# Fitting a Minibinder to a Universal Stress Protein

The target is a universal stress protein from Nocardioides, or possibly one domain of it: MTVITGTDGSERAERAVTTAAGVALALGQPLVVVTVHREFGGETFGRLDEEQLMHPSEHAGAIANQSARRVVEEFPGLVAEGRAYAGKPAEGLLLAAADVDASLIVVGNRRVQGAGRVLGSIASEVTRQAPCDVYIAHTQE

The starting design is a 71-residue minibinder: MSFEEQIEELRERIEAIEGNEEFRVWIQFAETILKELEEMVKEGKNPKLIKRLIKYLRKLLDQIEKEIAKQ

Folding the sequences together gives this model.
């Protein structure tokens, strides 16, 4: 049983990862933090310089791993790891959930517009297609 | 154009697309390269490397913008 959540490295996404970490720890389940990146058609962007630049897919992995390390430090006893997936954000989250037979997908995406709240397109698509429970984490501001 | 002017042009292009959720990871990667370029120019680092990174960032943004336009 595994909890899945996604991050793009933004502060809002990282707040959702923190919620996911608390839920995973409470359930006694491991957390997988996923960063989904689009693949480009036709061209592969490789290393330009030996020293400091990553390949773009390595950058996605670094985001996910950094997020997982952060919550392991914050939540003693939590088991977490990061993974990178290629594709559209919702598709990548759903693939990751299938890969680990996830029991829960945590998504953060809540927008306040005028008189109401609106789910973002990623959270809406995940909720529609998820093979498991979906938890909508409130991310302010 | 000076390096500073080229970097400012690239910053403006990144800012124009930074709200796109689907390509946010690629846009963040572009932001990382831009920040490195800004530091290299400020420190007076190797101009051949700066030129190569500017060229790389232009190509990256060209591709991101192309993919966004397909939406």
């Amino acid at each position: 049983m595994t909890v899945i959540t996604g991050t793009d490295g933004s502060e809002r996404a990282e707040r959702a990862v923190t919620t996911a970490a608390g839920v995973a720890l409470a359930l006694g389940q491991p957390l997988v933090v996923v960063t989904v990146h689009r693949e480009f058609g036709g061209e592969t962007f490789g290393r330009l310089d030996e020293e400091q630049l990553m390949h773009p897919s390595e950058h996605a992995g670094a985001i996910a791993n950094q997020s997982a390390r952060r919550v392991v430090e914050e939540f003693p006893g939590l088991v977490a790891e990061g993974r990178a997936y290629a594709g559209k954000p919702a598709e990548g989250l759903l693939l990751a959930a299938a890969d680990v037979d996830a029991s829960l997908i945590v998504v953060g995406n809540r927008r306040v517009q005028g008189a109401g709240r609106v789910l973002g397109s990623i959270a809406s698509e995940v909720t529609r297609q998820a093979p498991c429970d979906v938890y909508i984490a409130h991310t302010q501001e | 154009m000076s390096f500073e002017e080229q970097i400012e042009e690239l910053r403006e292009r990144i800012e124009a697309i930074e709200g796109n959720e689907e390509f946010r990871v690629w846009i963040q990667f572009a932001e990382t390269i831009l920040k490195e370029l800004e530091e290299m120019v400020k420190e007076g680092k190797n101009p051949k490397l700066i030129k190569r990174l500017i060229k790389y960032l232009r190509k990256l943004l060209d591709q991101i913008e192309k993919e966004i336009a397909k939406q």

The site runs from the target's Asp8 and Arg12, across a strand ending at His37, to a loop bearing Arg38, Phe40 and Phe45 and the stretch from Leu53 to His59. The binder meets it with its second and third helices and the loop preceding the second. All structures and effects on binding are computational judgments from a model of the complex, not measurements.

Each candidate is made from the current lead, the best design so far, and compared with it. Mutations always refer to the binder.

## Around the Arg38–Phe40 loop

The first candidate carries Glu67→Met, at a third-helix position resting on the target's Phe40. Predicted binding is unchanged, and the starting design remains the lead. Methionine touches the same ring, so a more hydrophobic chain apparently adds little here.

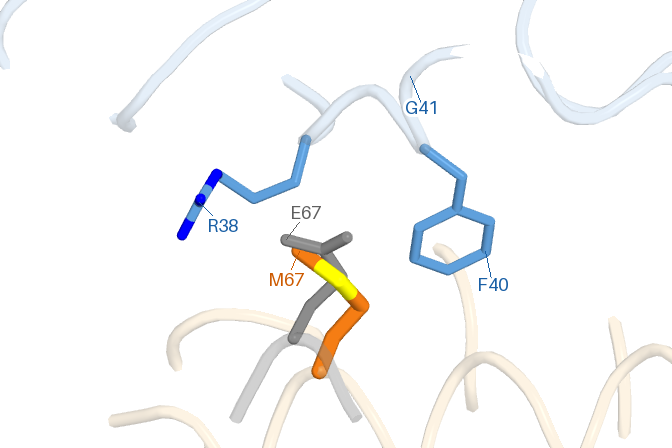
Glu67→Met beside target Arg38 and Phe40, with the old side chain gray, the new one orange and target residues blue. In every panel, a dashed line is a polar contact in that particular model; a bond that most other predictions lack is treated as absent in the text.

Trp26→Tyr and Phe29→His come together in the second helix. The tryptophan hydrogen-bonds to the backbone of target Arg38 and lies against Arg38, Phe40 and Pro56, while the phenylalanine covers target Met54, Pro56 and His59. This candidate ranks lower and cannot be placed reliably. Smaller, more polar rings may cover the surface less well, though either mutation could be responsible.

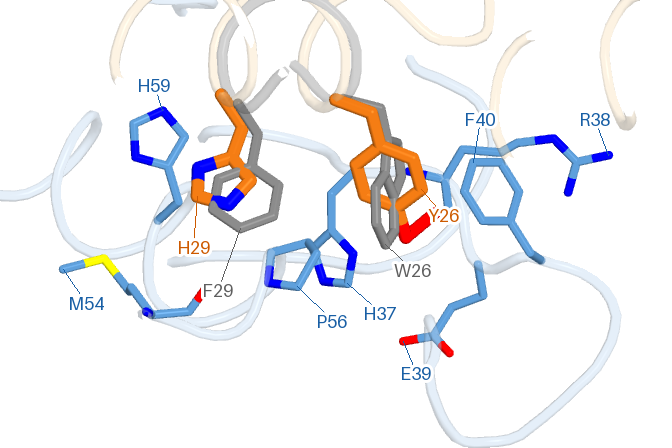
Trp26→Tyr and Phe29→His with target Arg38, Phe40, Met54, Pro56 and His59.

Leu49→Phe enlarges a third-helix residue that only grazes the target's Asp49. The ranking hardly moves, and the lead stays. The ring reaches target Leu53, but this peripheral contact seems to be worth little.

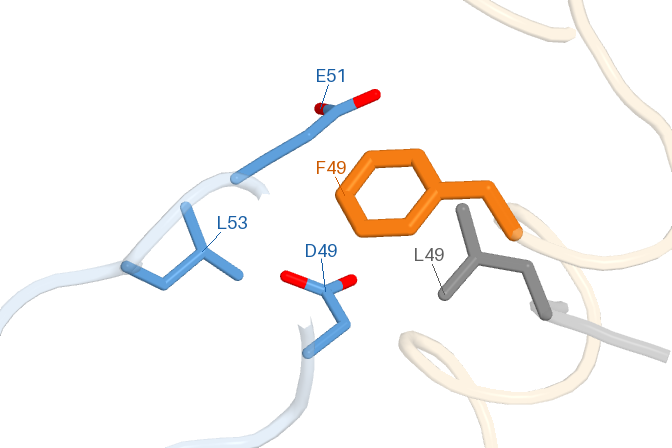
Leu49→Phe near target Asp49, Glu51 and Leu53.

Phe23→Glu replaces a loop aromatic lying against the target's Arg38 and Phe40. The mutation is predicted to improve binding, and the candidate becomes the current lead. Glu23 forms a salt bridge with Arg38 as the pose shifts, while binder Glu22 gives up its own and binder Tyr56 reaches Phe40. A carboxylate here plausibly complements the arginine better than a ring does.

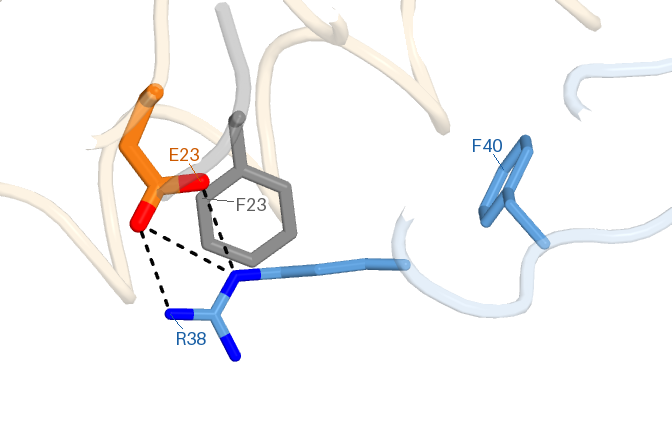
Phe23→Glu with target Arg38 and Phe40.

## The face of the second helix

Gln28→Glu alters a residue brushing the target's Asp8, His59 and Ile63, and its partner Ile33→Ser alters one with no lasting target contact. Predicted affinity falls steeply, and no dependable pose emerges. The new acid might repel Asp8, or serine might weaken the binder's own packing; the two effects cannot be separated.

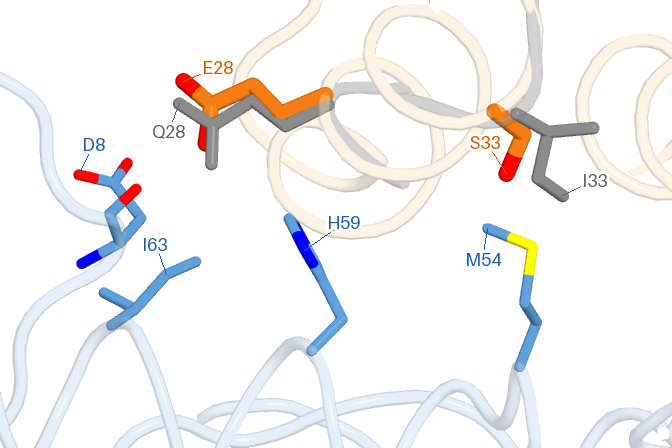
Gln28→Glu and Ile33→Ser, overlaid on the earlier pose, with target Asp8, His59 and Ile63.

In the next candidate, Glu23→Tyr replaces the salt-bridge partner of target Arg38, and Phe29→Glu replaces the ring on target Met54, His55, Pro56 and His59. It ranks far lower, with its placement uncertain. Losing a charge pair and putting a carboxylate where a ring was buried are both plausible costs.

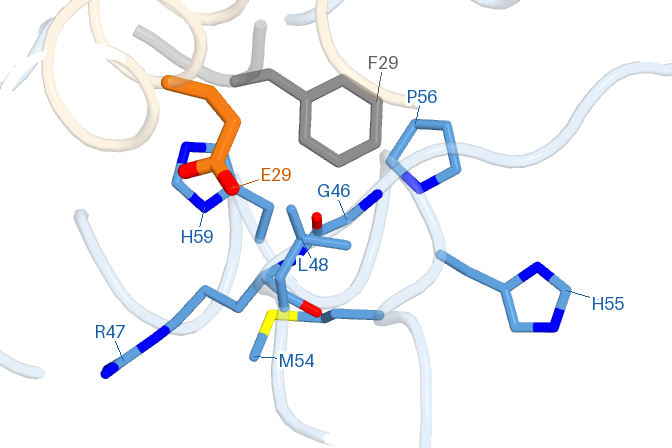
Phe29→Glu with target Met54, His55, Pro56 and His59.

Glu21→Gln, Arg24→Asn, Ile33→Phe and Leu60→Met arrive as a group. Glu21 pairs with target Arg12, Arg24 pairs with target Asp8 and touches Ser10, Ile33 makes no regular target contact, and Leu60 rests on target Phe40. The combination is predicted to impair binding severely. No trustworthy pose is available to explain why, although removing both charges or crowding the binder's own packing could contribute.

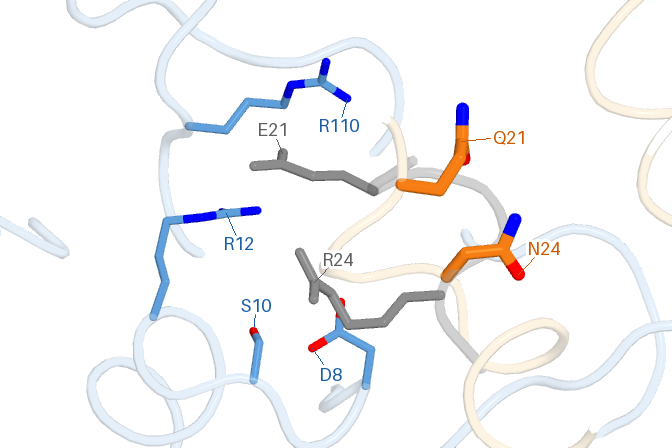
Arg24→Asn and Glu21→Gln, overlaid on the earlier pose, with target Asp8, Ser10 and Arg12.

Another group runs along the helix: Trp26→Ser, Phe29→Tyr, Thr32→Leu and Glu36→Gln. In the current lead, Trp26 leans on target Arg38 and Phe29 on target Met54 through His59, while Thr32 and Glu36 skim target His59 and Arg47, respectively. The modelled interface improves greatly, and all four mutations are carried forward.

In the shifted pose, Tyr29 keeps the ring contacts and adds a hydrogen bond to the backbone of target Met54. Leu32 meets that methionine, Gln36 meets target Leu53, and Ser26 makes only glancing contact. A closer fit around Met54 probably helps, but no single mutation can take the credit.

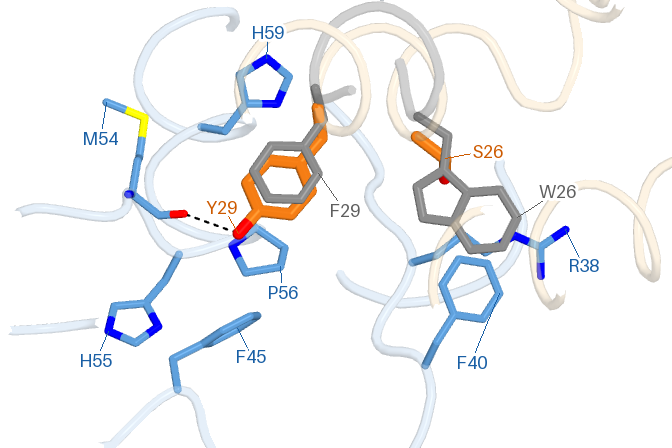
Phe29→Tyr and Trp26→Ser with target Arg38, Phe40, Met54, Pro56 and His59.

## The rim near Ser121

Glu22→Asp shortens a loop residue that hydrogen-bonds to target Ser121 and touches Ile122. It comes with Leu53→Pro, at a third-helix position facing the target's own Leu53. Predicted affinity holds level, so neither is kept. Asp22 retains the hydrogen bond and Pro53 the leucine contact, which may explain the tolerance, although proline usually strains a helix.

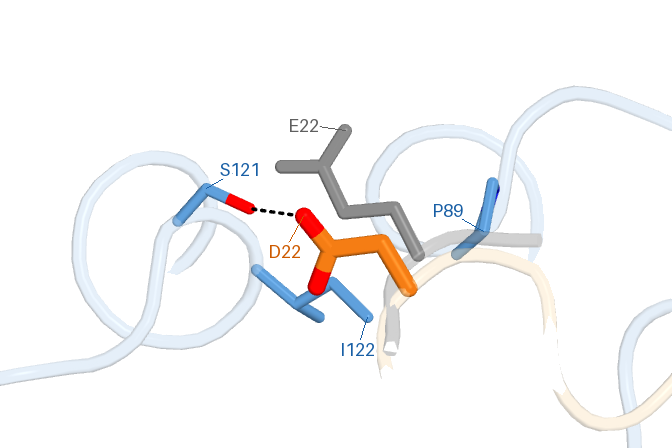
Glu22→Asp with target Pro89, Ser121 and Ile122.

Glu22→Trp changes the same partner of target Ser121, alongside Lys45→Leu in a loop that just reaches target Glu51. Predicted binding is reduced. Trp22 spreads over target Pro89, Ser121 and Ile122 without the hydrogen bond, Leu45 finds no stable partner, and binder Leu32 loses target Met54. Bulk at the rim may be disturbing the central fit.

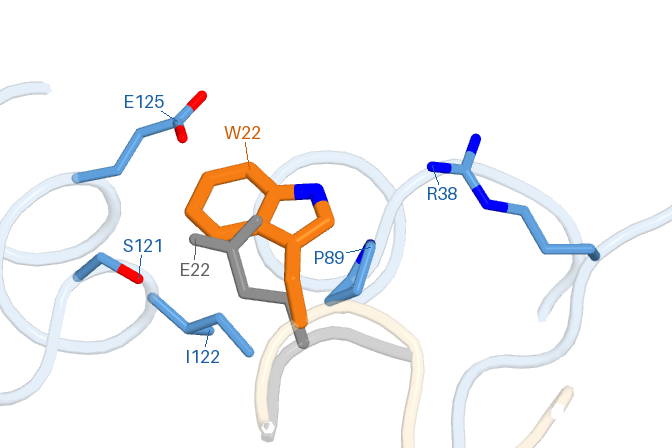
Glu22→Trp with target Pro89, Ser121 and Ile122.

## The Met54–His59 surface

Tyr29→His, on its own, changes the ring that hydrogen-bonds to the backbone of target Met54 and contacts Met54, His55, Pro56 and His59. The modelled interface deteriorates sharply. Histidine preserves the hydrogen bond but packs only against Pro56 and His59. The bond alone is therefore insufficient, and the position seems to need a larger, less polar ring.

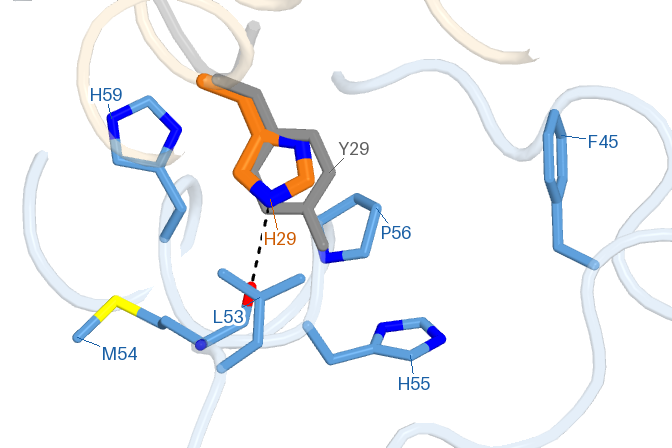
Tyr29→His with target Met54, His55, Pro56 and His59.

Leu32→Tyr and Gln63→Phe put aromatics in place of residues touching target Met54 and Phe40, respectively. The candidate ranks higher and takes over as the current lead. Tyr32 spans target Leu53, Met54 and His59 and hydrogen-bonds to the Met54 backbone, while Phe63 lies against target Arg38 and Phe40. Binder Tyr29 stops packing on Met54, and binder Ile64 and Glu67 leave Phe40. The new rings may cover these surfaces better, though their separate shares are unknown.

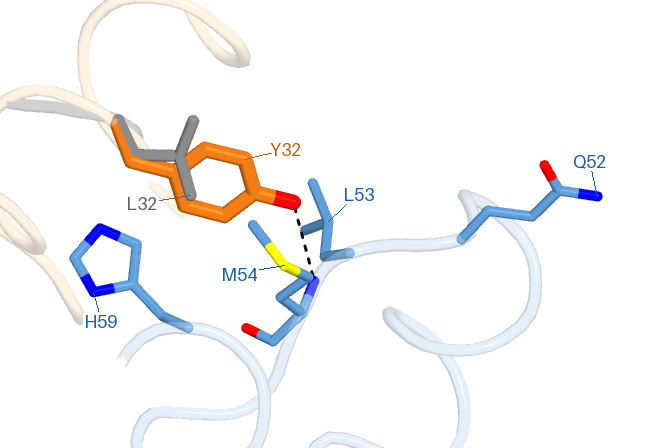
Leu32→Tyr with target Leu53, Met54 and His59.

## The Asp8 side and the Glu51 edge

Arg24→Ala truncates a second-helix residue that forms a salt bridge with target Asp8 and touches Ser10. Predicted binding is essentially unchanged, and the lead keeps its arginine. Alanine still touches Asp8, but the salt bridge disappears, as does that between binder Glu21 and target Arg12. These charge pairs appear to contribute little, perhaps because water competes for them.

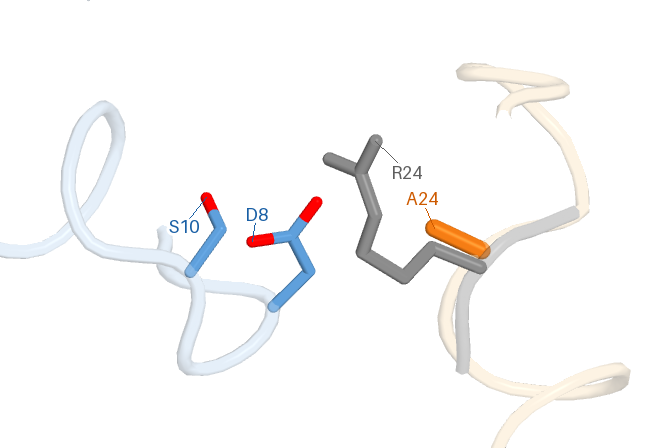
Arg24→Ala with target Asp8 and Ser10.

Met40→Asn affects a second-helix residue in marginal contact with target Glu51. The candidate ranks about level and is set aside. Asn40 has no consistent target partner. Nearby, binder Leu49 and Arg52 switch to target Glu50, and the contact between the two Leu53 residues lapses, suggesting that this edge accepts several arrangements.

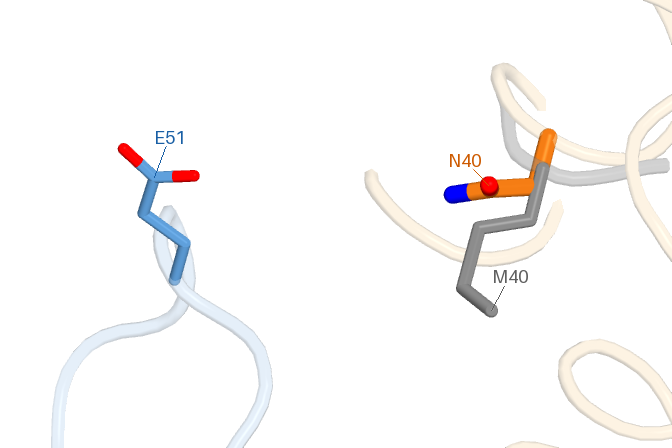
Met40→Asn near target Glu51.

Val25→Leu, Tyr32→Val, Leu49→Lys and Leu53→Ala are combined next. Val25 sits against target Asp8, Thr35 and His37, and Tyr32 is bonded to the target's Met54 backbone. Leu49 touches target Glu51, and binder Leu53 meets target Leu48 and Leu53. Predicted affinity falls.

Leu25 trades Asp8 for target His59, and binder Arg24 and Gln28 also lose Asp8. Val32 keeps only Met54, with no hydrogen bond, and Ala53 loses Leu48. New salt bridges, including one from Lys49 to Glu51, apparently fail to repay these losses.

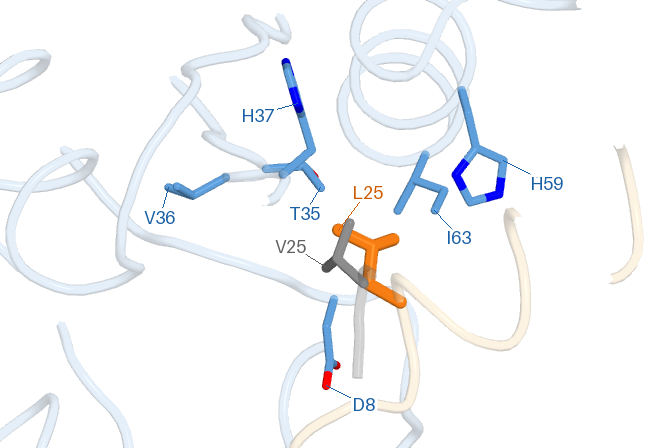
Val25→Leu with target Asp8, Thr35, His37 and His59.

Glu21→Asp shortens the loop acid that pairs with target Arg12 and Arg110. Predicted binding stays much the same, leaving the lead in place. Aspartate holds only Arg110, a further sign that the Arg12 salt bridge is dispensable.

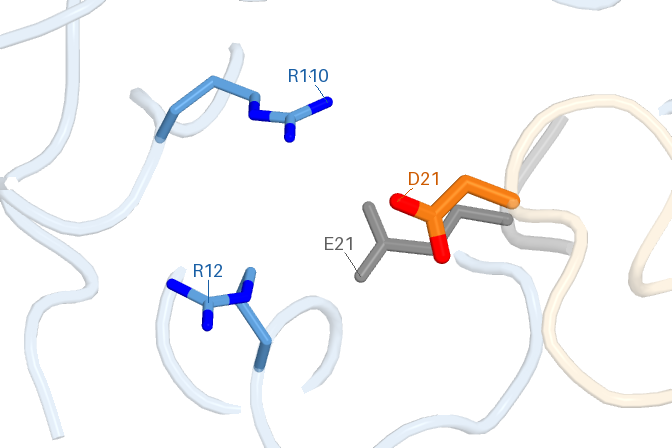
Glu21→Asp with target Arg12 and Arg110.

## Across the central patch

One candidate combines Val25→Ser, Tyr32→Phe, Leu53→Asn and Leu60→Phe. These replace the valine on target Asp8, Thr35 and His37, the tyrosine bonded to target Met54, and the leucines facing target Leu48 and Leu53 and target Phe40, respectively. It ranks much lower. Ser25 scarcely reaches the strand, Phe32 lacks the hydrogen-bonding hydroxyl, and Asn53 loses Leu48, while Phe60 stays on Phe40. Weaker packing and the missing bond are both likely contributors.

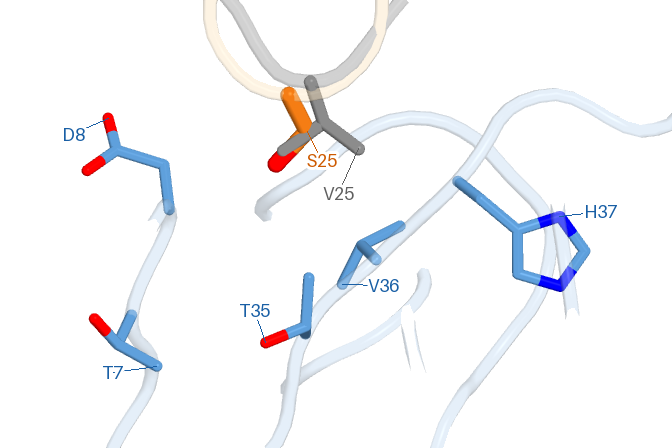
Val25→Ser with target Asp8, Thr35 and His37.

Glu23→Phe, Gln28→Asp, Tyr32→Phe and Phe63→Gln are also tried together. Glu23 pairs with target Arg38, Gln28 and Tyr32 hydrogen-bond to the target backbone at Asp8 and Met54, and Phe63 covers target Arg38 and Phe40. Predicted binding is greatly reduced.

Phe23 touches Arg38 and Phe40 without a salt bridge, Asp28 bonds to target His59 instead of Asp8, Phe32 loses its backbone bond, and Gln63 keeps only Phe40. Undoing Phe23→Glu, which helped on its own, probably accounts for part of the decline.

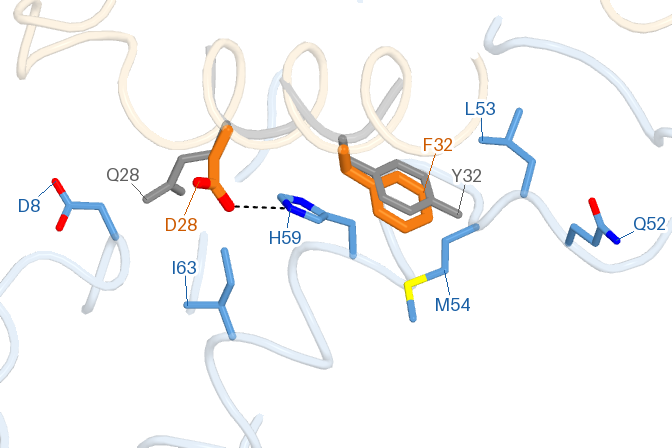
Tyr32→Phe and Gln28→Asp with target Asp8, Leu53, Met54 and His59.

Glu22→Asn changes a residue now just skirting target Pro89 and Ser121. With it, Tyr29→Ile replaces the ring bonded to target Met54 and lying on His55, Pro56 and His59. The modelled interface deteriorates markedly. Asn22 gains a hydrogen bond to Ser121, but Ile29 loses the Met54 bond and the His55 contact, and binder Tyr32 slips off His59. Given the result for Tyr29→His alone, losing the tyrosine is the likelier cause.

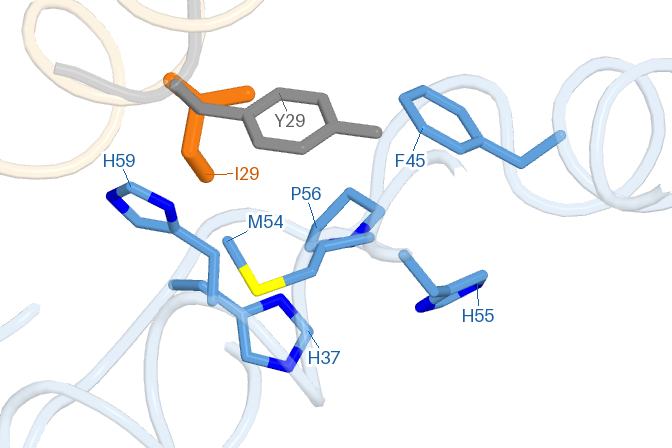
Tyr29→Ile with target Met54, His55, Pro56 and His59.

## What the target asks of a binder

The best design is the lead established by Leu32→Tyr and Gln63→Phe, which also carries Phe23→Glu, Trp26→Ser, Phe29→Tyr and Glu36→Gln. It ranks far above the starting design, and its interface is predicted with confidence.

Its sequence is: MSFEEQIEELRERIEAIEGNEEERVSIQYAEYILKQLEEMVKEGKNPKLIKRLIKYLRKLLDFIEKEIAKQ

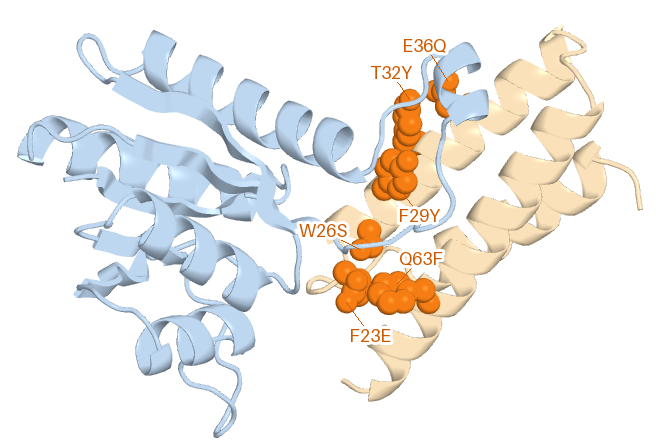
The final complex, with the target pale blue, the binder pale orange and side chains that differ from the start as orange spheres.

The predictions favor tyrosines at binder positions 29 and 32, whose rings cover the target's Leu53–His59 stretch while both hydrogen-bond to the Met54 backbone. They also favor glutamate at binder position 23, paired with target Arg38. The evidence for positions 23 and 29 is the most direct, since each was changed alone.

Mutations made in groups support, less firmly, a compact hydrophobic residue at binder position 25 against the target's strand, a neutral amide at 28 near target Asp8, and phenylalanine at 63, joining binder Tyr56 and Leu60 around target Phe40. Binder position 26 can be small in this arrangement.

The modelled interface is largely indifferent to the single changes tried at binder positions 21, 24, 40, 49 and 67. The predictions argue against smaller or charged residues at 29 and aromatics at 23 and, more tentatively, against acids at 28, bulk at 22 and removing the hydroxyl at 32.